A minibinder against dTDP-4-dehydrorhamnose 3,5-epimerase

A tryptophan on an exposed strand marked the site on this bacterial dTDP-4-dehydrorhamnose 3,5-epimerase, offering a ring to pack against and a backbone to pair with.

The target sequence was: MKFTPARLPGVWIIDLELREDERGFLARTFCEREFQQHGLNTRWPQCNLTLTRRRGTIRGLHYQADPKPEIKLIRCAVGAIWDVLVDLRRNSPTFGQWEAFELTGQNRRMLYVPGGIAHGFQCLQDNSEVFYHMSEFYHPELARGVRWNDPQLAIPWPLPNPILSERDRQLPLLAELP

The 73-residue binder started as: GLEPLREAVRFHKSVGAKRAELFVSRGSNGSRRLVIKYVADGITRYFSLPWNEDYAPYVDAIKELDDLEELLR

The predicted pose of the binder on its target:
Amino acid sequence: MKFTPARLPGVWIIDLELREDERGFLARTFCEREFQQHGLNTRWPQCNLTLTRRRGTIRGLHYQADPKPEIKLIRCAVGAIWDVLVDLRRNSPTFGQWEAFELTGQNRRMLYVPGGIAHGFQCLQDNSEVFYHMSEFYHPELARGVRWNDPQLAIPWPLPNPILSERDRQLPLLAELP
Amino acid sequence: GLEPLREAVRFHKSVGAKRAELFVSRGSNGSRRLVIKYVADGITRYFSLPWNEDYAPYVDAIKELDDLEELLR
């Protein structure tokens, strides 16, 4: 795997190294040794798969609060998403800034996302699937987020008129976070 | 000040980006961000900075990062 640092501190972009032949390819999507060599988390007690049916749908922006933050390893297994990371770590030099990435079933690019970063995406193709490795169990009492259309973040979502859950529409604004 | 933009340019060059598009993204309340759109390893990436009026001369153009770095000295 090829590891490239993102601009948000502790975020890594991870690209697959394909072993190709006429049938297709084989690639590692996780290797404990390679992650350990970069000082990255190697324990993933929980993995999740999402299916997002409709192009334009937004999921996010989500994080799990202290004392049980989640580290995530994320890839788009099928279709395409516009993935957004918002730095909510109060002591970060990039607090309140965001990065975005095009993740697809063709580029197979993964993101390694440390705790304290809110994550979400806009679905770019019907029936897109996202696979998650999680460093922590889900704790609903610690589930937090920031609103997708926060005016200070000014995230330029690529598609208009998004579909969102009621929960995601009601997430707090950045200025409302403690 | 220009230092946050200088840091971003240095970083993106260090990860293999050669060019970037700089544009303004606006929130519904008129808040602004500088967005740096660039390609590294064939994949489009976006990074945001809080708006500063000192960025205005560099907006709405695709720039070679070497040239932009020189302009920001």

The binder's third strand paired with the target's backbone at that tryptophan, Trp98, and at Ala100. Its first two strands met the target's Pro151 to Pro156 loop, and its first helix lay against the target's Arg7. Nothing was measured: the structures were predicted, and every effect on binding was computed from them. Each trial mutated the best design so far, the parent, and was compared with it.

Trial 1 combined R33K and I43M, and computed binding went up sharply. On the second strand, Lys33 kept the arginine's hydrogen bond to the target's Gly96 backbone but lost those to Gln152 and Leu153. On the third, Met43 left the target's Asn107 for the hydrophobic Ile13 and Phe101, still touching Arg109. Neither mutation could be credited alone, and both were carried forward.

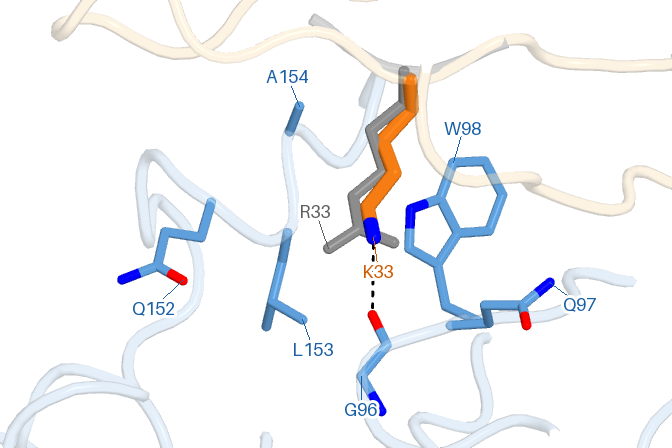
R33K, with the old side chain gray, the new one orange, and target residues including Gly96, Gln152 and Leu153 blue. Each close-up shows one of several predicted models, with close polar atoms joined by dashes; the description keeps to bonds found in a majority of the models.

Trial 2, S31L, ranked worse. Ser31, on the second strand, had only grazed the target's Pro151, Gln152 and Ala154. Leucine settled against Gln152, but that polar neighbor probably offered little to a larger, greasy side chain.

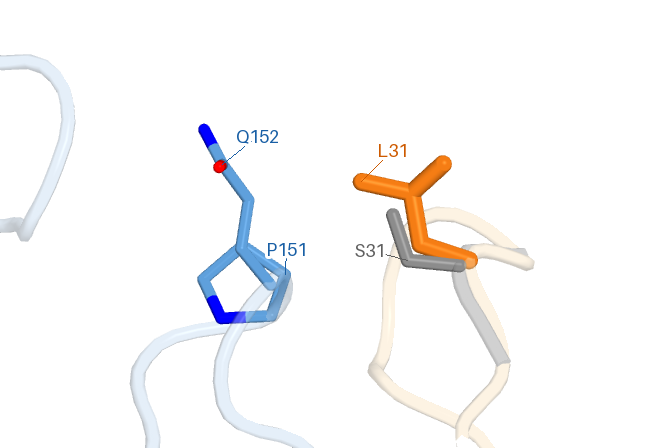
S31L beside the target's Pro151 and Gln152.

With F23L and N29F, trial 3 was predicted to bind far more weakly. Phe23 on the first strand had rested on the target's Pro156, and Asn29 in a loop on its Pro151. Neither replacement held a lasting contact, so either loss could have mattered.

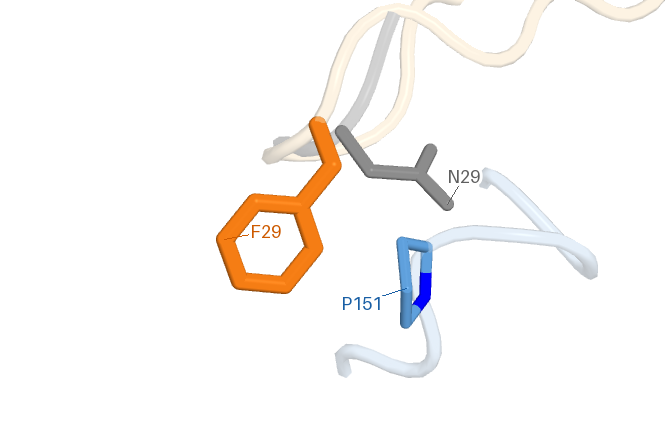
N29F near the target's Pro151.

Trial 4 put Y46I and F47Q into the third strand and underperformed in silico. Ile46 preserved the backbone pairing but lost the tyrosine's packing on the target's Ala100 and hydrogen bond to Glu102. Gln47 still touched the target's Arg7 but not Glu99. The rings may have covered this surface better.

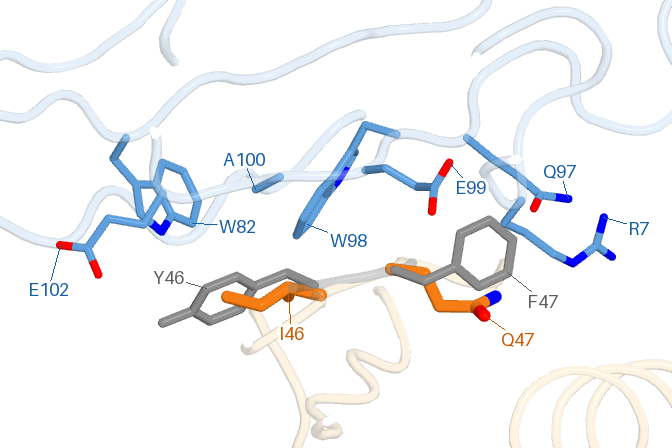
Y46I and F47Q with the target's Arg7, Trp82, Trp98, Glu99, Ala100 and Glu102.

D41N, in trial 5, left computed binding essentially unchanged, and the parent stayed. This loop residue gave up a salt bridge to the target's Lys2 but also escaped the like charge of Asp15, effects that may have cancelled. Its backbone hydrogen bond to the target's Arg109 survived.

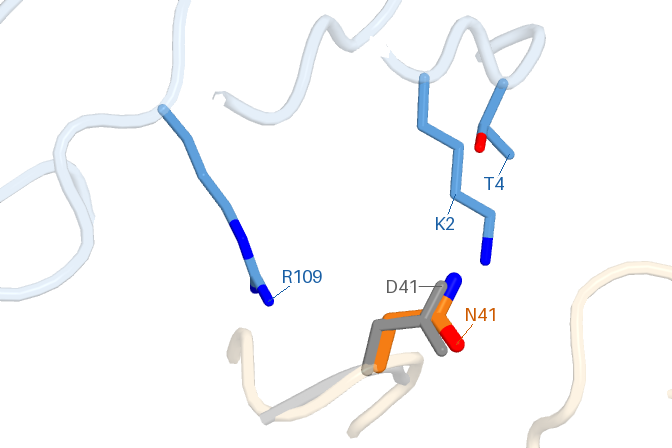
D41N near the target's Lys2, Thr4 and Arg109.

Trial 6, R45A, ranked about level with the parent and was not kept. On the third strand, Arg45 had touched the target's Ile13 and formed a salt bridge with Glu99. Alanine met the target's Phe101 instead, while the binder's Tyr38 picked up a hydrogen bond to Glu99, perhaps compensating.

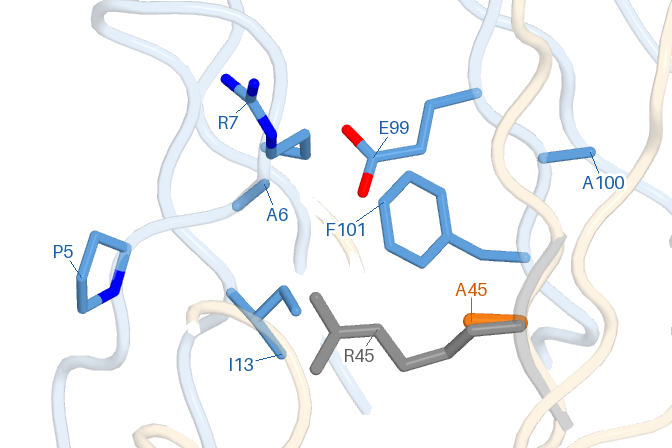
R45A with the target's Ile13, Glu99 and Phe101.

In trial 7, S25Q sent computed binding down steeply. Ser25, on the first strand, had hydrogen-bonded to the backbone of the target's Ala154. Glutamine still lay against Ala154 and Pro156 but lost that bond, probably being too long to place its polar end where the hydroxyl had been.

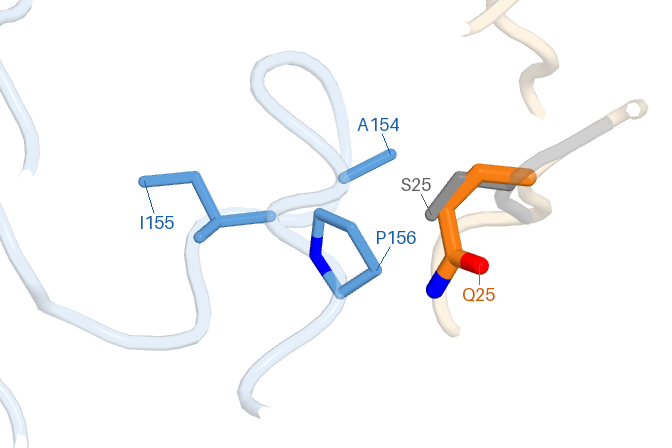
S25Q against the target's Ala154, Ile155 and Pro156.

Trial 8, M43L, outperformed the parent in silico and replaced it. Leucine held on to the target's Ile13 and Arg109 while releasing Phe101, and the binder's Tyr46 gained packing against the target's Glu102. A less flexible hydrophobic side chain may have fitted this patch better despite its shorter reach.

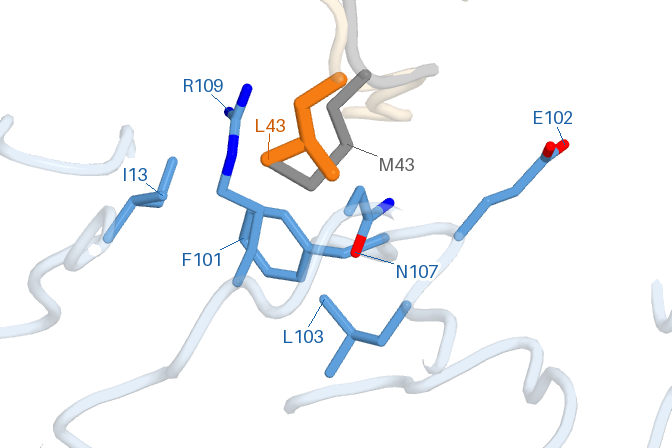
M43L among the target's Ile13, Phe101 and Arg109.

Trial 9 introduced H12F and V59A, ranked better, and became the parent. Neither position, in the first helix and a loop respectively, consistently touched the target before or after. The binder's Phe11 gained contact with the target's Pro5, which hinted at an indirect effect, but the contacts did not really explain the gain.

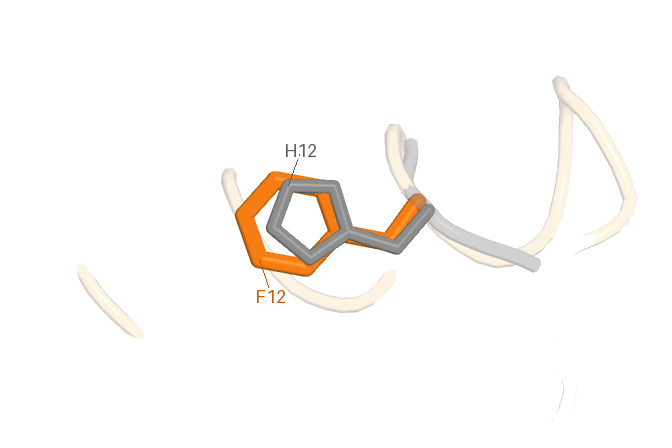
H12F, with no target residue near enough to be drawn.

K33F and R45V followed in trial 10, and computed binding went down. Phe33 spread over the target's Gln97, Leu153 and Ala154 but could not make the lysine's hydrogen bond to Gly96. Val45 traded the target's Ile13 for Glu99 and kept Phe101. Since alanine had been tolerated at 45, position 33 was the likelier cause, though it was not isolated.

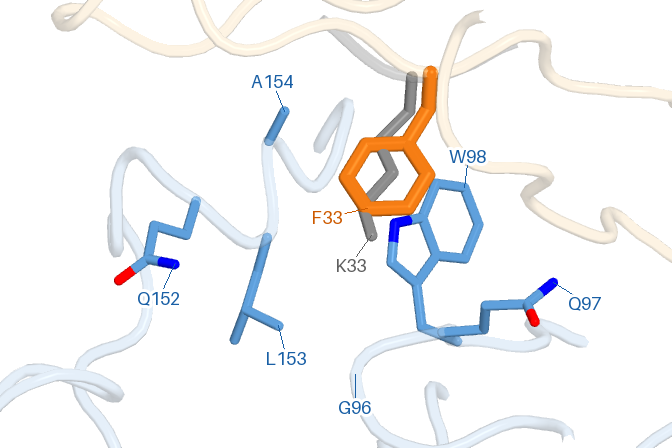
K33F with the target's Gly96, Gln97, Leu153 and Ala154.

Trial 11 paired S25G with K33Y and ranked far worse. Glycine lost all of the serine's hold on the target's Ala154 and Pro156. Tyr33 hydrogen-bonded to the target's backbone at Gln152 instead of Gly96 and packed along that loop. The missing serine fitted the lesson of S25Q, although the tyrosine may have contributed.

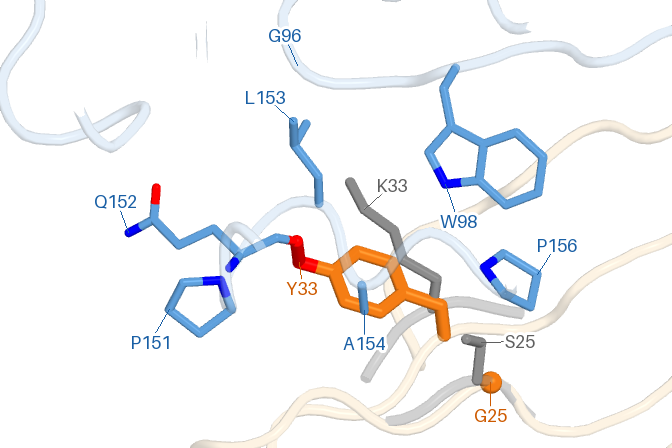
K33Y and S25G near the target's Gly96, Gln152, Ala154 and Pro156.

Trial 12, S25R with K33R, was predicted to bind much more weakly. Arg33 recovered its original hydrogen bonds to the target's Gln152 and Leu153 backbone. Arg25, however, lost the bond to the target's Ala154, and the binder's Phe23 came off Pro156, suggesting that a long side chain at 25 also disturbed its neighbor.

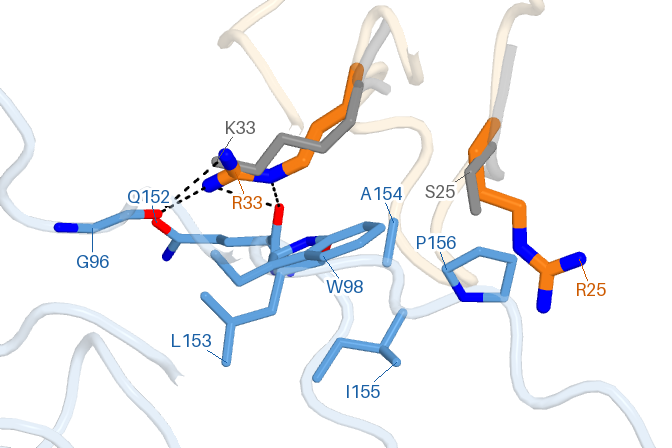
K33R and S25R with the target's Gly96 and Gln152 through Pro156.

F23Y and Y46F, in trial 13, made little difference to computed binding and were set aside. Tyr23 still lay on the target's Pro156. Phe46 kept the backbone pairing and the packing on the target's Trp82, Trp98, Ala100 and Glu102, losing the hydrogen bond to Glu102. At both positions the ring seemed to matter more than the hydroxyl.

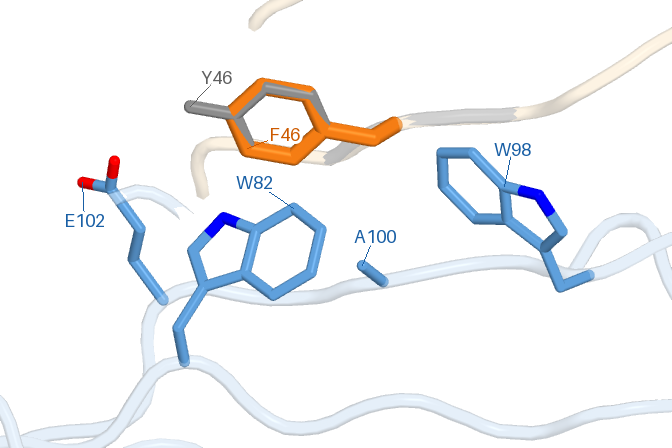
Y46F against the target's Trp82, Trp98, Ala100 and Glu102.

Trial 14, with S31T and L43S, underperformed heavily in silico. Thr31 moved onto the target's Gln152, as leucine had. Ser43 exchanged packing on the target's Ile13 and Arg109 for a hydrogen bond to Arg109, and the binder's Arg45 ended up near that same positive charge. Lost hydrophobic contact and repulsion were both plausible costs.

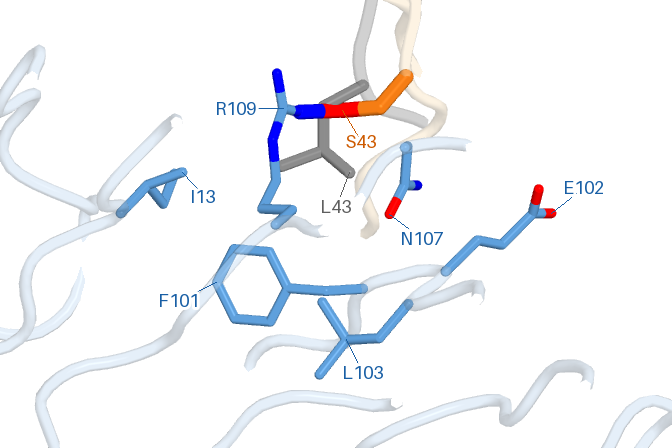
L43S near the target's Ile13, Phe101 and Arg109.

Trial 15 made F23M and L43F and ranked worse. Met23 slipped off the target's Pro156, while Phe43 added the target's Phe101 and Leu103 to leucine's contacts. Aromatic rings stack well on proline, so losing one at 23 may have been responsible, but excess bulk at 43 could not be excluded.

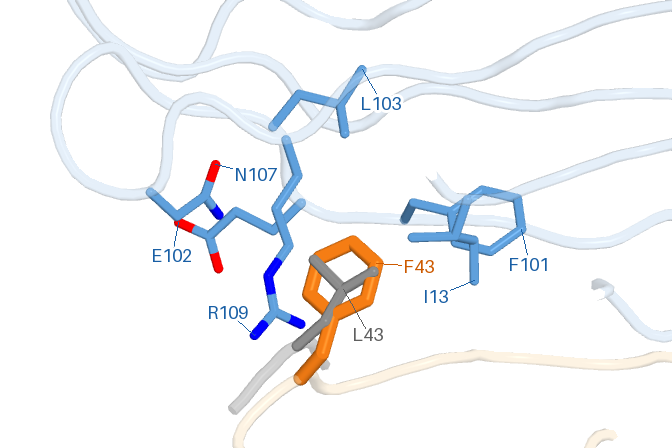
L43F among the target's Ile13, Phe101, Leu103 and Arg109.

With F11Y in trial 16, computed binding held roughly steady, and the parent remained. This first-helix ring still covered the target's Pro5, Ala6 and Arg7. Its new hydrogen bond to the Pro5 backbone perhaps only repaid the cost of taking a hydroxyl out of water.

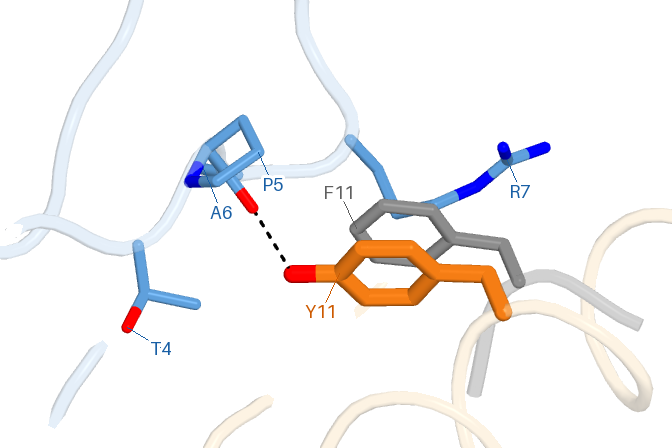
F11Y beside the target's Pro5, Ala6 and Arg7.

Trial 17 tested L43S alone, which was predicted to bind more weakly. Serine again swapped packing on the target's Ile13 and Arg109 for a hydrogen bond, and the binder's Thr44 lost its backbone pairing with the target's Glu102. The drop was smaller than in trial 14, implying that S31T had added a cost there.

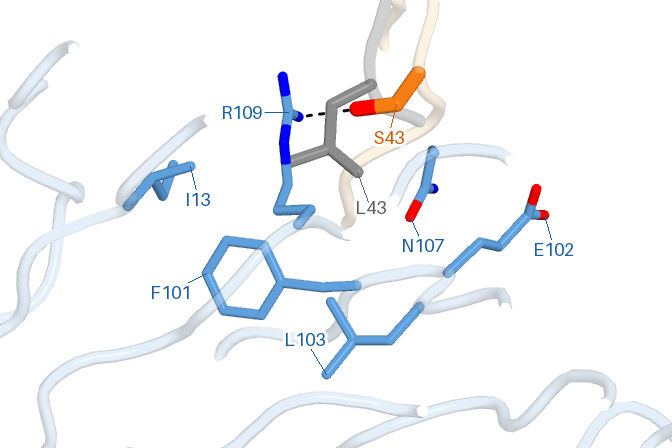
L43S with the target's Ile13, Glu102 and Arg109.

Trial 18, F47Y, ranked about the same as the parent and was not adopted. The ring stayed on the target's Arg7 and Glu99 and gained a hydrogen bond to Gln97. Any benefit may have been offset as the binder's Phe11 and Tyr46 lost contact with the target's Pro5 and Trp98, respectively.

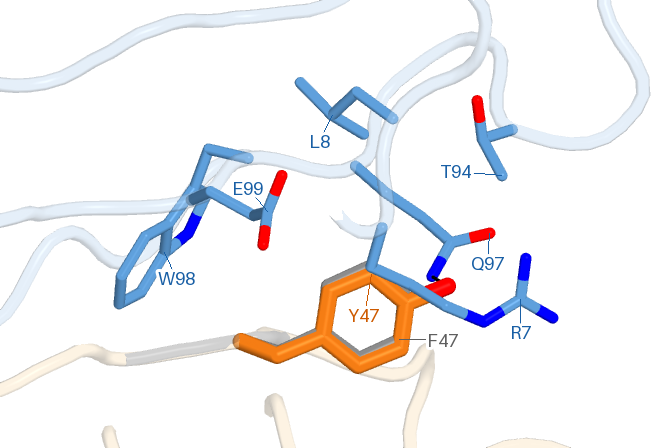
F47Y near the target's Arg7, Gln97 and Glu99.

The best design came from trial 9, carried H12F, R33K, I43L and V59A relative to the start, and ranked far better than it, with a confidently predicted interface.

Its sequence was: GLEPLREAVRFFKSVGAKRAELFVSRGSNGSRKLVIKYVADGLTRYFSLPWNEDYAPYADAIKELDDLEELLR

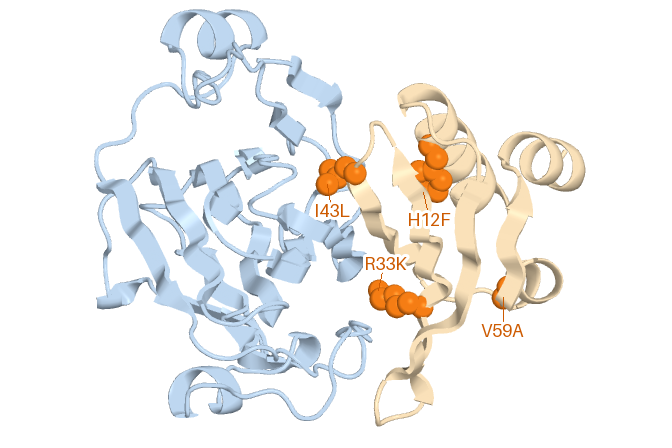
The final complex, with the target pale blue, the binder pale orange, and side chains that differ from the start as orange spheres.

The predictions favored a binder strand paired with the target's Trp98, Ala100 and Glu102, carrying aromatic rings at 46 and 47 and a medium-sized hydrophobic residue at 43, best of all leucine, against the target's Ile13 and Arg109. Facing the target's loop, they favored serine at binder position 25 for the Ala154 backbone and an aromatic ring at 23 for Pro156. Lysine at 33, reaching the target's Gly96 backbone, also appeared suitable, although 23, 33 and 46 were only ever changed alongside other positions. Away from the interface, the binder's Phe12 and Ala59 helped as a pair.

Tyrosine served about as well as phenylalanine at binder positions 11 and 47, and the charges at 41 and 45 were each dispensable. The predictions argued against replacing Ser25, enlarging Ser31 or putting a small polar residue at 43, and they did not reliably reward an added hydrogen bond or broader packing.